# Redesigning a Small Protein Binder, One Variant at a Time

The target is a bacterial holo-[acyl-carrier-protein] synthase.

Target sequence: MIRGIGIDIISVEKVARALSRQARFRNRVFTPPEQALCEQRPSPATHYAGKFAAKEAFLKALGREERRGIGWRDIEVLNTPGGQPYYRISGPAGAALAEAGGKVLLSLSHSDGFAVAFCLIEK
Starting binder sequence: DEIIDVMIFYLYLEDDDGNRYYIIIIFFFPTDDDAWLYAIVYVFDEDGNLILELELDPEDLTR

The structures here are computed, and so is each effect on binding, which was judged from how a structure prediction model rated the interface; nothing was measured.

## 1. T31P, E55Q, L61I and T62N

The first variant carried four mutations. In the binder, L61 sat in the loop near the end of the chain and rested against the target's K60. T31 and T62, both in loops, and E55, in the fourth strand, had no steady contact with the target.

Modeling suggested that, upon T31P, E55Q, L61I and T62N, the binder retained its affinity for the target, so the parent sequence stayed as it was.

I61 still rested on K60, and the other new residues remained clear of the target. A salt bridge between the binder's D60 and the target's R64 disappeared. The likely reason for so little change is that isoleucine is as greasy as leucine and similar in size, while the other mutations lay off the interface.

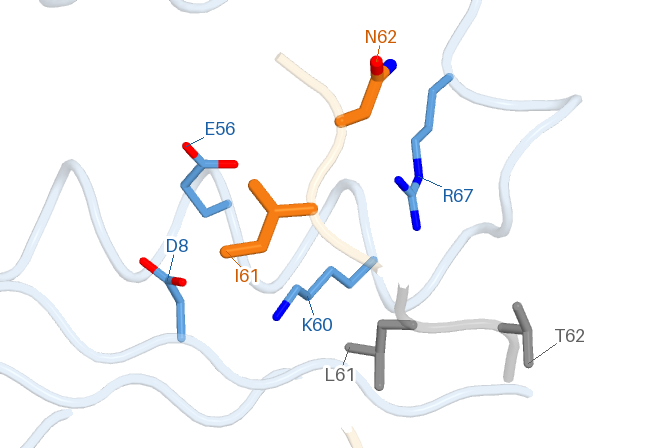
Close-up of L61I and T62N, with the old side chains in gray, the new ones in orange and the target's D8, E56, K60 and R67 in blue. In every panel, a dashed line is a polar contact in that particular model; a bond that most other predictions lack is treated as absent in the text.

## 2. L54Q

This variant had a single mutation. L54, in the binder's fourth strand, packed against the target's I5, one greasy side chain on another.

Introduced into the binder, L54Q gave a predicted affinity that was improved, and Q54 joined the parent sequence.

Q54 still lay against I5. Nearby, the binder's V41 gained contact with the target's I5 and F118, which may be part of the predicted benefit. The contacts don't show why a polar side chain should do better than leucine here, but as the only mutation, L54Q can be credited with the predicted gain.

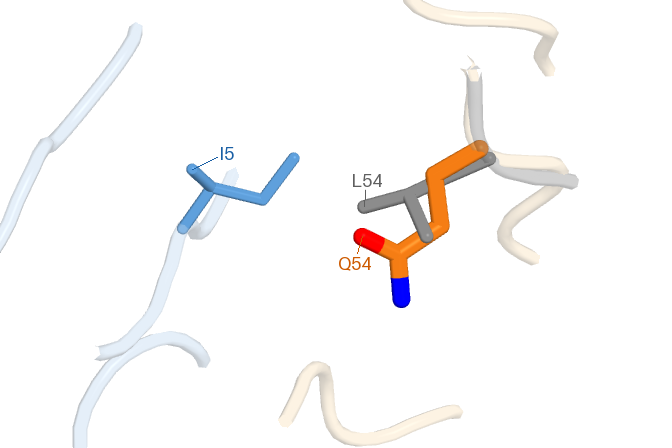
Close-up of L54Q beside the target's I5.

## 3. F29R, E46A, L61I and R63S

F29, in the binder's second strand, made only glancing contact with the target's I9. L61 lightly touched the target's K60 and R67. E46 and R63, both in loops, had no steady contact.

Entry note: the variant with F29R, E46A, L61I and R63S was predicted to bind the target more tightly than the parent sequence. All four mutations were carried forward.

R29 now packed on the target's F114. I61 packed on I7 and paired backbone to backbone with I9. S63 hydrogen-bonded to D8, through its backbone and in a further bond, and sat against E56. Around these, the binder's W36 reached F114, E59 formed a salt bridge with R64, and the backbone of T62 hydrogen-bonded to K60. A plausible reading is that serine, small and polar, let the end of the chain settle close to the target. Since the mutations came together, none can be given the credit.

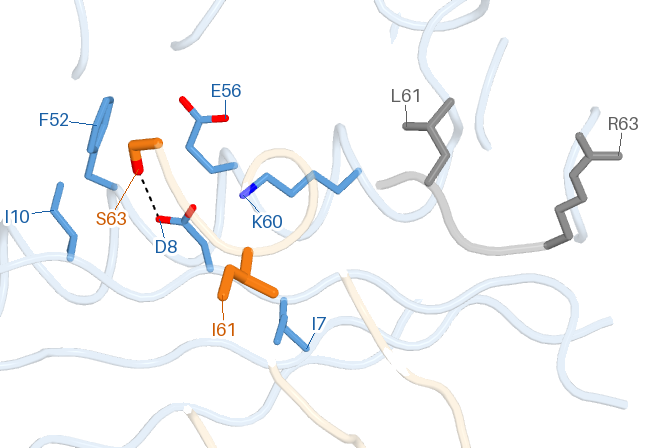
Close-up of R63S and L61I with the target's I7, D8, I10, F52, E56 and K60.

## 4. I3N, L11F, N49K and D60E

L11, in the binder's first strand, packed along the target's S107, L108 and S109. D60, in the final loop, lightly touched I7, K60 and R64. I3 and N49, in loops, had no steady contact.

The binder carrying I3N, L11F, N49K and D60E was predicted to outperform the parent sequence in binding the target, and it became the new parent.

F11 kept all of leucine's contacts and added V116 and F118. The backbone of E60 hydrogen-bonded to K60, and the binder's Y21 gained I2 and L105. There were losses too: the backbone hydrogen bond from Y12 to S107, and the contacts of V41 and V43 with F118. The larger, aromatic phenylalanine probably covered more of the target's greasy surface, though its share of the predicted gain was not isolated.

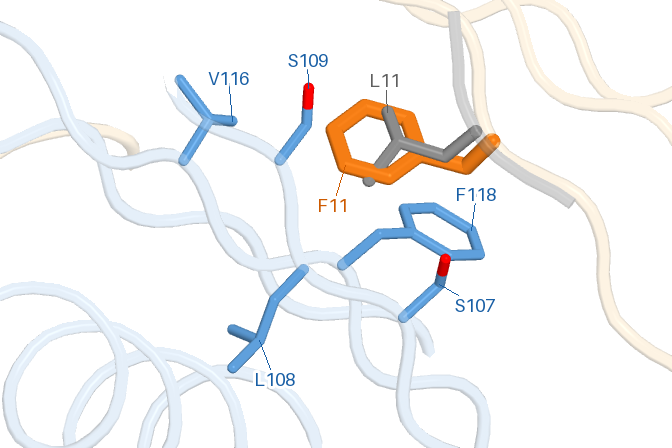
Close-up of L11F with the target's S107, L108, S109, V116 and F118.

## 5. R20E, R29K, W36F and I40L

R29 packed on the target's F114, and W36, in a loop, packed on I9 and F114. R20, in the second strand, and I40, in the third, had no steady contact.

Computationally, the binder carrying R20E, R29K, W36F and I40L bound comparably to the parent sequence, which was left unchanged.

F36 kept both of tryptophan's contacts, while K29 touched F114 only lightly. The binder's M7 no longer packed on D112, nor V41 on I5. The mutations at the interface were conservative, which may be why they were tolerated: lysine keeps arginine's positive charge, and phenylalanine keeps an aromatic ring.

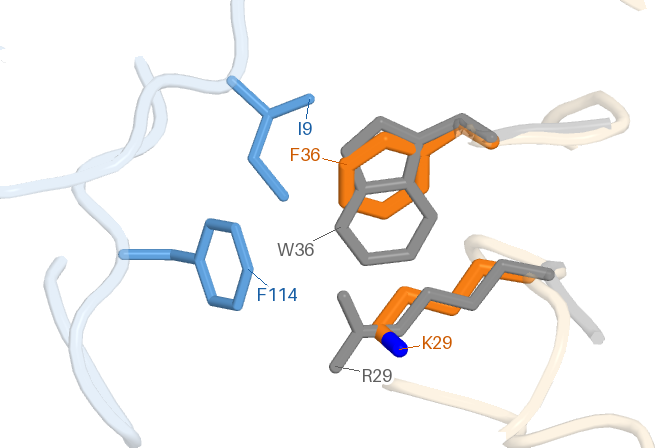
Close-up of W36F and R29K with the target's I9 and F114.

## 6. E14K

E14, in the binder's first strand, made only slight contact with the target's L105.

Modeling suggested that, upon E14K, the binder retained its affinity for the target. The parent sequence did not change.

K14 grazed L105 just as glutamate had. Even a reversal of charge seems to matter little where the side chain meets so little of the target.

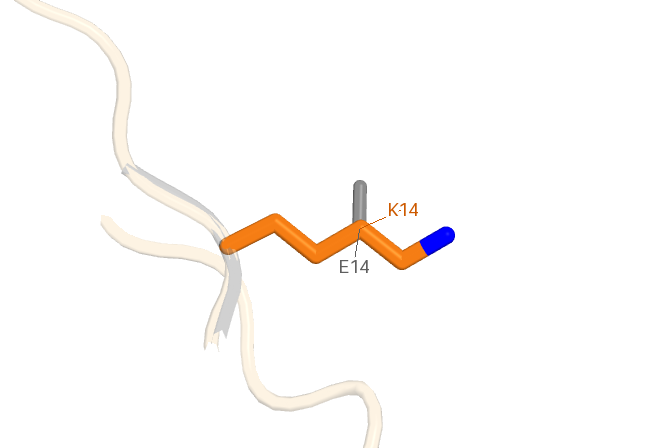
Close-up of E14K, with no target residue near enough to be drawn.

## 7. F11M, L13Q, E14L and F27Y

Three of these positions were in the first strand. F11 packed on the target's S107, L108, S109, V116 and F118; its neighbor L13 packed on L105, L106, S107, F118 and L120; E14 just brushed L105. F27, in the second strand, packed on I7, I9 and V116.

Introduced into the binder, F11M, L13Q, E14L and F27Y gave a predicted affinity that was severely compromised, and the parent sequence was kept.

M11 held on to only S107 and S109. Q13 still packed on L105, and its side chain hydrogen-bonded to the backbone of L106, but its other contacts were gone. L14 and Y27 touched what their predecessors had. Elsewhere, the binder's D17 lost a salt bridge with K103, while Y12 regained its backbone hydrogen bond to S107. The loss of greasy contact at 11 and 13 is a likely contributor, though the mutations can't be separated.

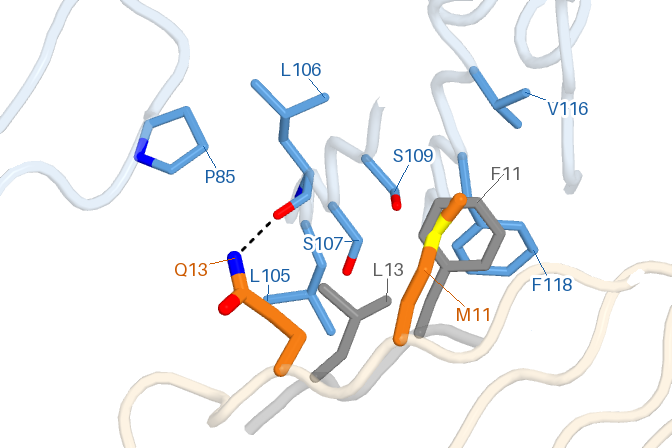
Close-up of F11M and L13Q with the target's L105, L106, S107, S109, V116 and F118.

## 8. F27D, R29Y, V41E and E60K

F27 packed on the target's I7, I9 and V116, and V41, in the third strand, on I5 and I7. R29 lay against F114, and the backbone of E60 hydrogen-bonded to K60.

Entry note: the variant with F27D, R29Y, V41E and E60K was predicted to bind the target far less tightly than the parent sequence, which stayed in place.

The model could not settle on a placement for this binder, so there are no new contacts to interpret. F27D and V41E each set a negative charge among greasy target residues, a probable source of trouble, but the mutations were not tested apart.

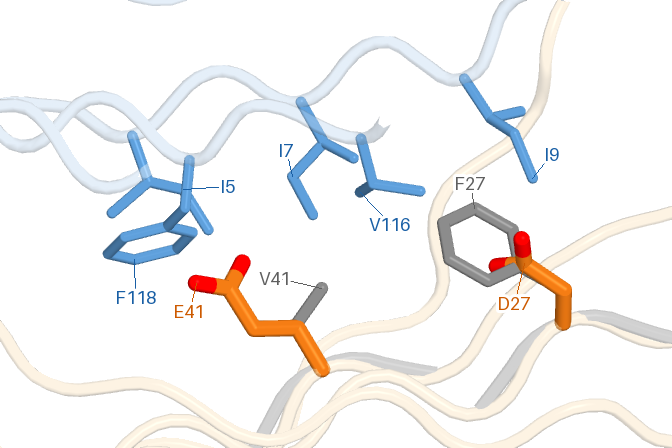
Close-up of F27D and V41E with the target's I5, I7, I9, V116 and F118.

## 9. W36F

Here W36F, seen earlier in a group, was tried alone. W36 packed on the target's I9 and F114.

The binder carrying W36F was predicted to match the parent sequence in binding the target, and the parent was retained.

F36 packed on the same residues, although M7 lost its contact with D112. An aromatic ring of either size seems to be enough at this position.

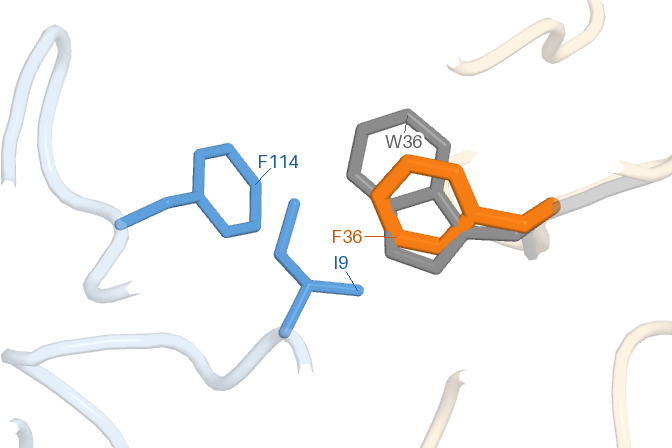
Close-up of W36F with the target's I9 and F114.

## 10. F27V, V43K, I61F and S63T

F27 packed on the target's I7, I9 and V116, while V43, in the third strand, lightly touched I2 and F118. I61 paired through its backbone with I9. S63 hydrogen-bonded to D8 and packed on E56.

Computationally, the binder carrying F27V, V43K, I61F and S63T bound far less favorably than the parent sequence, which was not replaced.

No reliable placement emerged. Valine is smaller than phenylalanine and would probably fill less of the greasy surface at 27, but any of the other mutations could also have contributed.

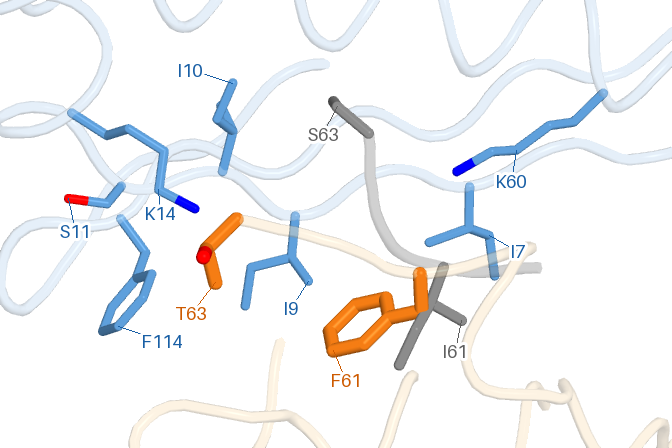
Close-up of S63T and I61F with the target's I7, I9, I10, S11, K14, K60 and F114.

## 11. T31V

T31, in the loop after the second strand, had no steady contact with the target.

Modeling suggested that, upon T31V, the binder retained its affinity for the target. The parent sequence stood.

V31 had no steady contact either, so the exchange of a polar side chain for a greasy one probably went unnoticed by the target.

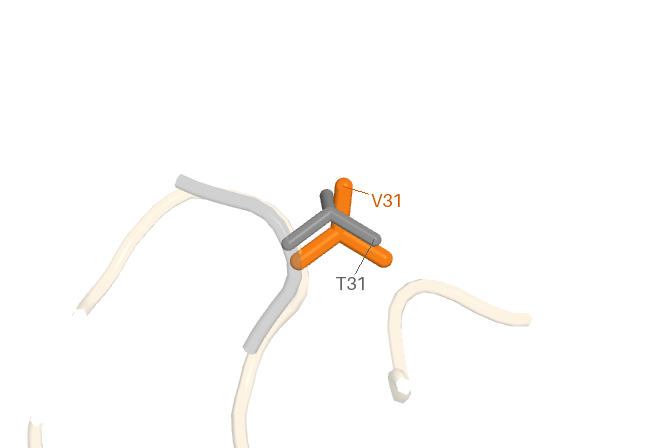
Close-up of T31V, with no target residue near enough to be drawn.

## 12. F9Y, Y12N, F27Y and Q54F

F9, in the first strand, packed on the target's S111 and V116, and F27 on I7, I9 and V116. Y12 lightly touched S107, and Q54 did the same to I5.

Introduced into the binder, F9Y, Y12N, F27Y and Q54F gave a predicted affinity that was badly compromised, and none was carried forward.

Y9 packed on I9 and V116, Y27 lost I7, and F54 packed more firmly on I5. N12 still only grazed S107. The binder's I25 lost F118, V41 lost I5, and M7 lost D112. These modest shifts don't fully explain so large a predicted drop; the polar hydroxyls that tyrosine brought to greasy surroundings may have played a part.

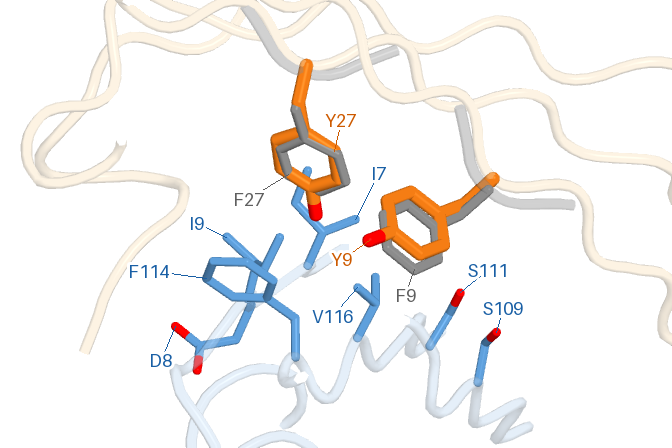
Close-up of F9Y and F27Y with the target's I7, D8, I9, S109, S111, F114 and V116.

## 13. L13E, I23K, I51Y and L52M

L13 packed on the target's L105, L106, S107, F118 and L120, and I23, in the second strand, on F118. In the fourth strand, I51 packed on I2, and L52 lightly touched I2 and I5.

Entry note: the variant with L13E, I23K, I51Y and L52M was predicted to bind the target far less tightly than the parent sequence, which was kept.

The binder again had no dependable placement. L13E and I23K would put charges against a greasy part of the target, a likely cause, though not one that was isolated.

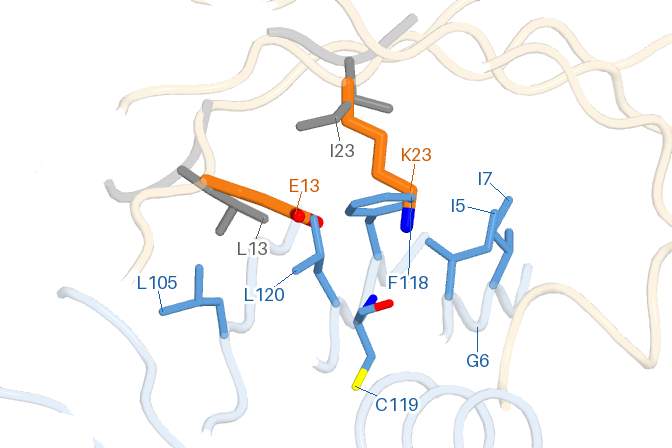
Close-up of L13E and I23K with the target's I5, I7, L105, F118 and L120.

## 14. E55K

E55, in the fourth strand, had no steady contact with the target.

The binder carrying E55K was predicted to match the parent sequence in binding the target, and the parent was unchanged.

K55 made no steady contact either. The reversed charge probably lay too far from the target to count.

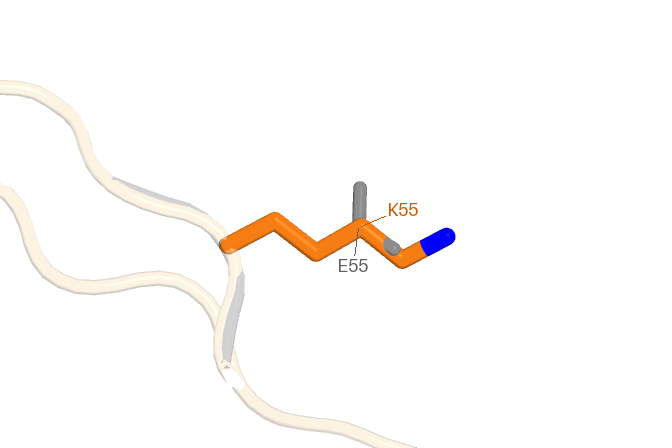
Close-up of E55K, with no target residue near enough to be drawn.

## 15. I40N

I40, in the third strand, had no steady contact with the target.

Computationally, the binder carrying I40N bound comparably to the parent sequence, which remained in place.

N40 was also clear of the target, which probably explains why a polar residue could replace a greasy one here.

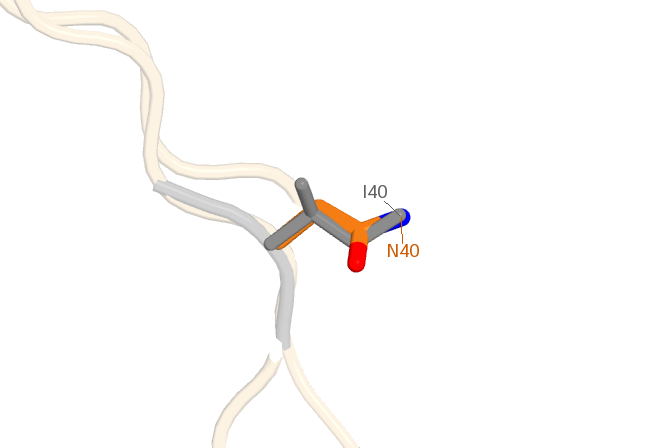
Close-up of I40N, with no target residue near enough to be drawn.

## 16. R29W, V41W, E59D and S63H

R29 packed on the target's F114, and V41 on I5 and I7. E59, in the final loop, lightly touched K60 and R64. S63 hydrogen-bonded to D8 and packed on E56.

Modeling suggested that, upon R29W, V41W, E59D and S63H, the binder lost much of its affinity for the target, and the parent sequence was retained.

The model found no trustworthy placement. Tryptophan at 41 and histidine at 63 are much bulkier than the valine and serine they replaced, so crowding is a fair suspicion, but no single mutation can be blamed.

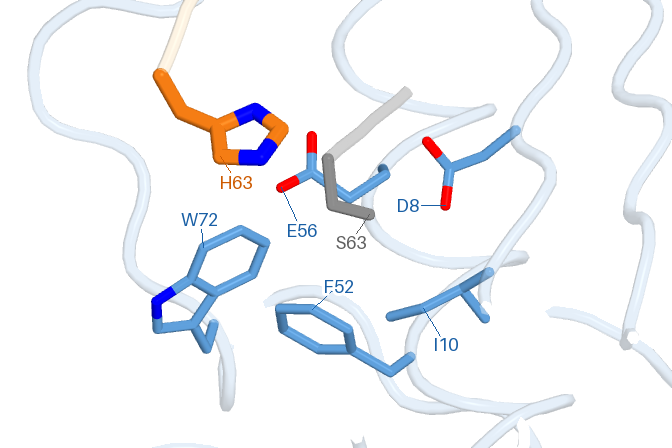
Close-up of S63H with the target's D8, I10, F52, E56 and W72.

## The best design

The best design overall was the fourth variant, which combined L54Q, the F29R group and the L11F group. It was predicted to bind far better than the starting sequence.

Final binder sequence: DENIDVMIFYFYLEDDDGNRYYIIIIFFRPTDDDAWLYAIVYVFDADGKLILEQELDPEEITS

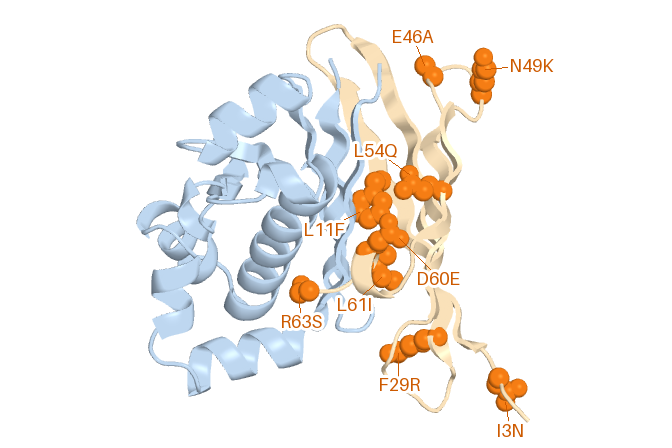
The whole final complex, with the target in pale blue, the binder in pale orange and the side chains that differ from the start as orange spheres.

## What this target wants from a binder

The predictions favor a greasy face on the binder's strands, set against the target's I5, I7, I9, L105, V116, F118 and L120. Positions 11, 13 and 27 carry much of it. Phenylalanine suited 11 and leucine 13, where glutamine and glutamate appeared only in variants predicted to fall far behind. Phenylalanine is the safest choice at 27: tyrosine, valine and aspartate all came with large predicted losses, though always in company. At 41, compact, greasy valine is favored over glutamate or tryptophan, with the same caution.

The edges ask for other chemistry. Position 36 needs an aromatic ring beside the target's I9 and F114, and phenylalanine alone was predicted to serve as well as tryptophan. Position 29 accepted arginine or lysine near F114. Glutamine at 54 is the one predicted gain tied to a single mutation. In the final loop, I61 and S63 hold the chain to the target's I9 and D8, and the predictions favor keeping 63 small, since threonine and histidine appeared only in variants predicted to do far worse.

Above all, the predictions advise against placing charge on the greasy face, and against changing several of its residues at once. Positions 14, 31, 40 and 55 have little or no contact with the target and tolerated change, so they offer freedom to adjust other properties but little prospect of a further predicted gain in affinity.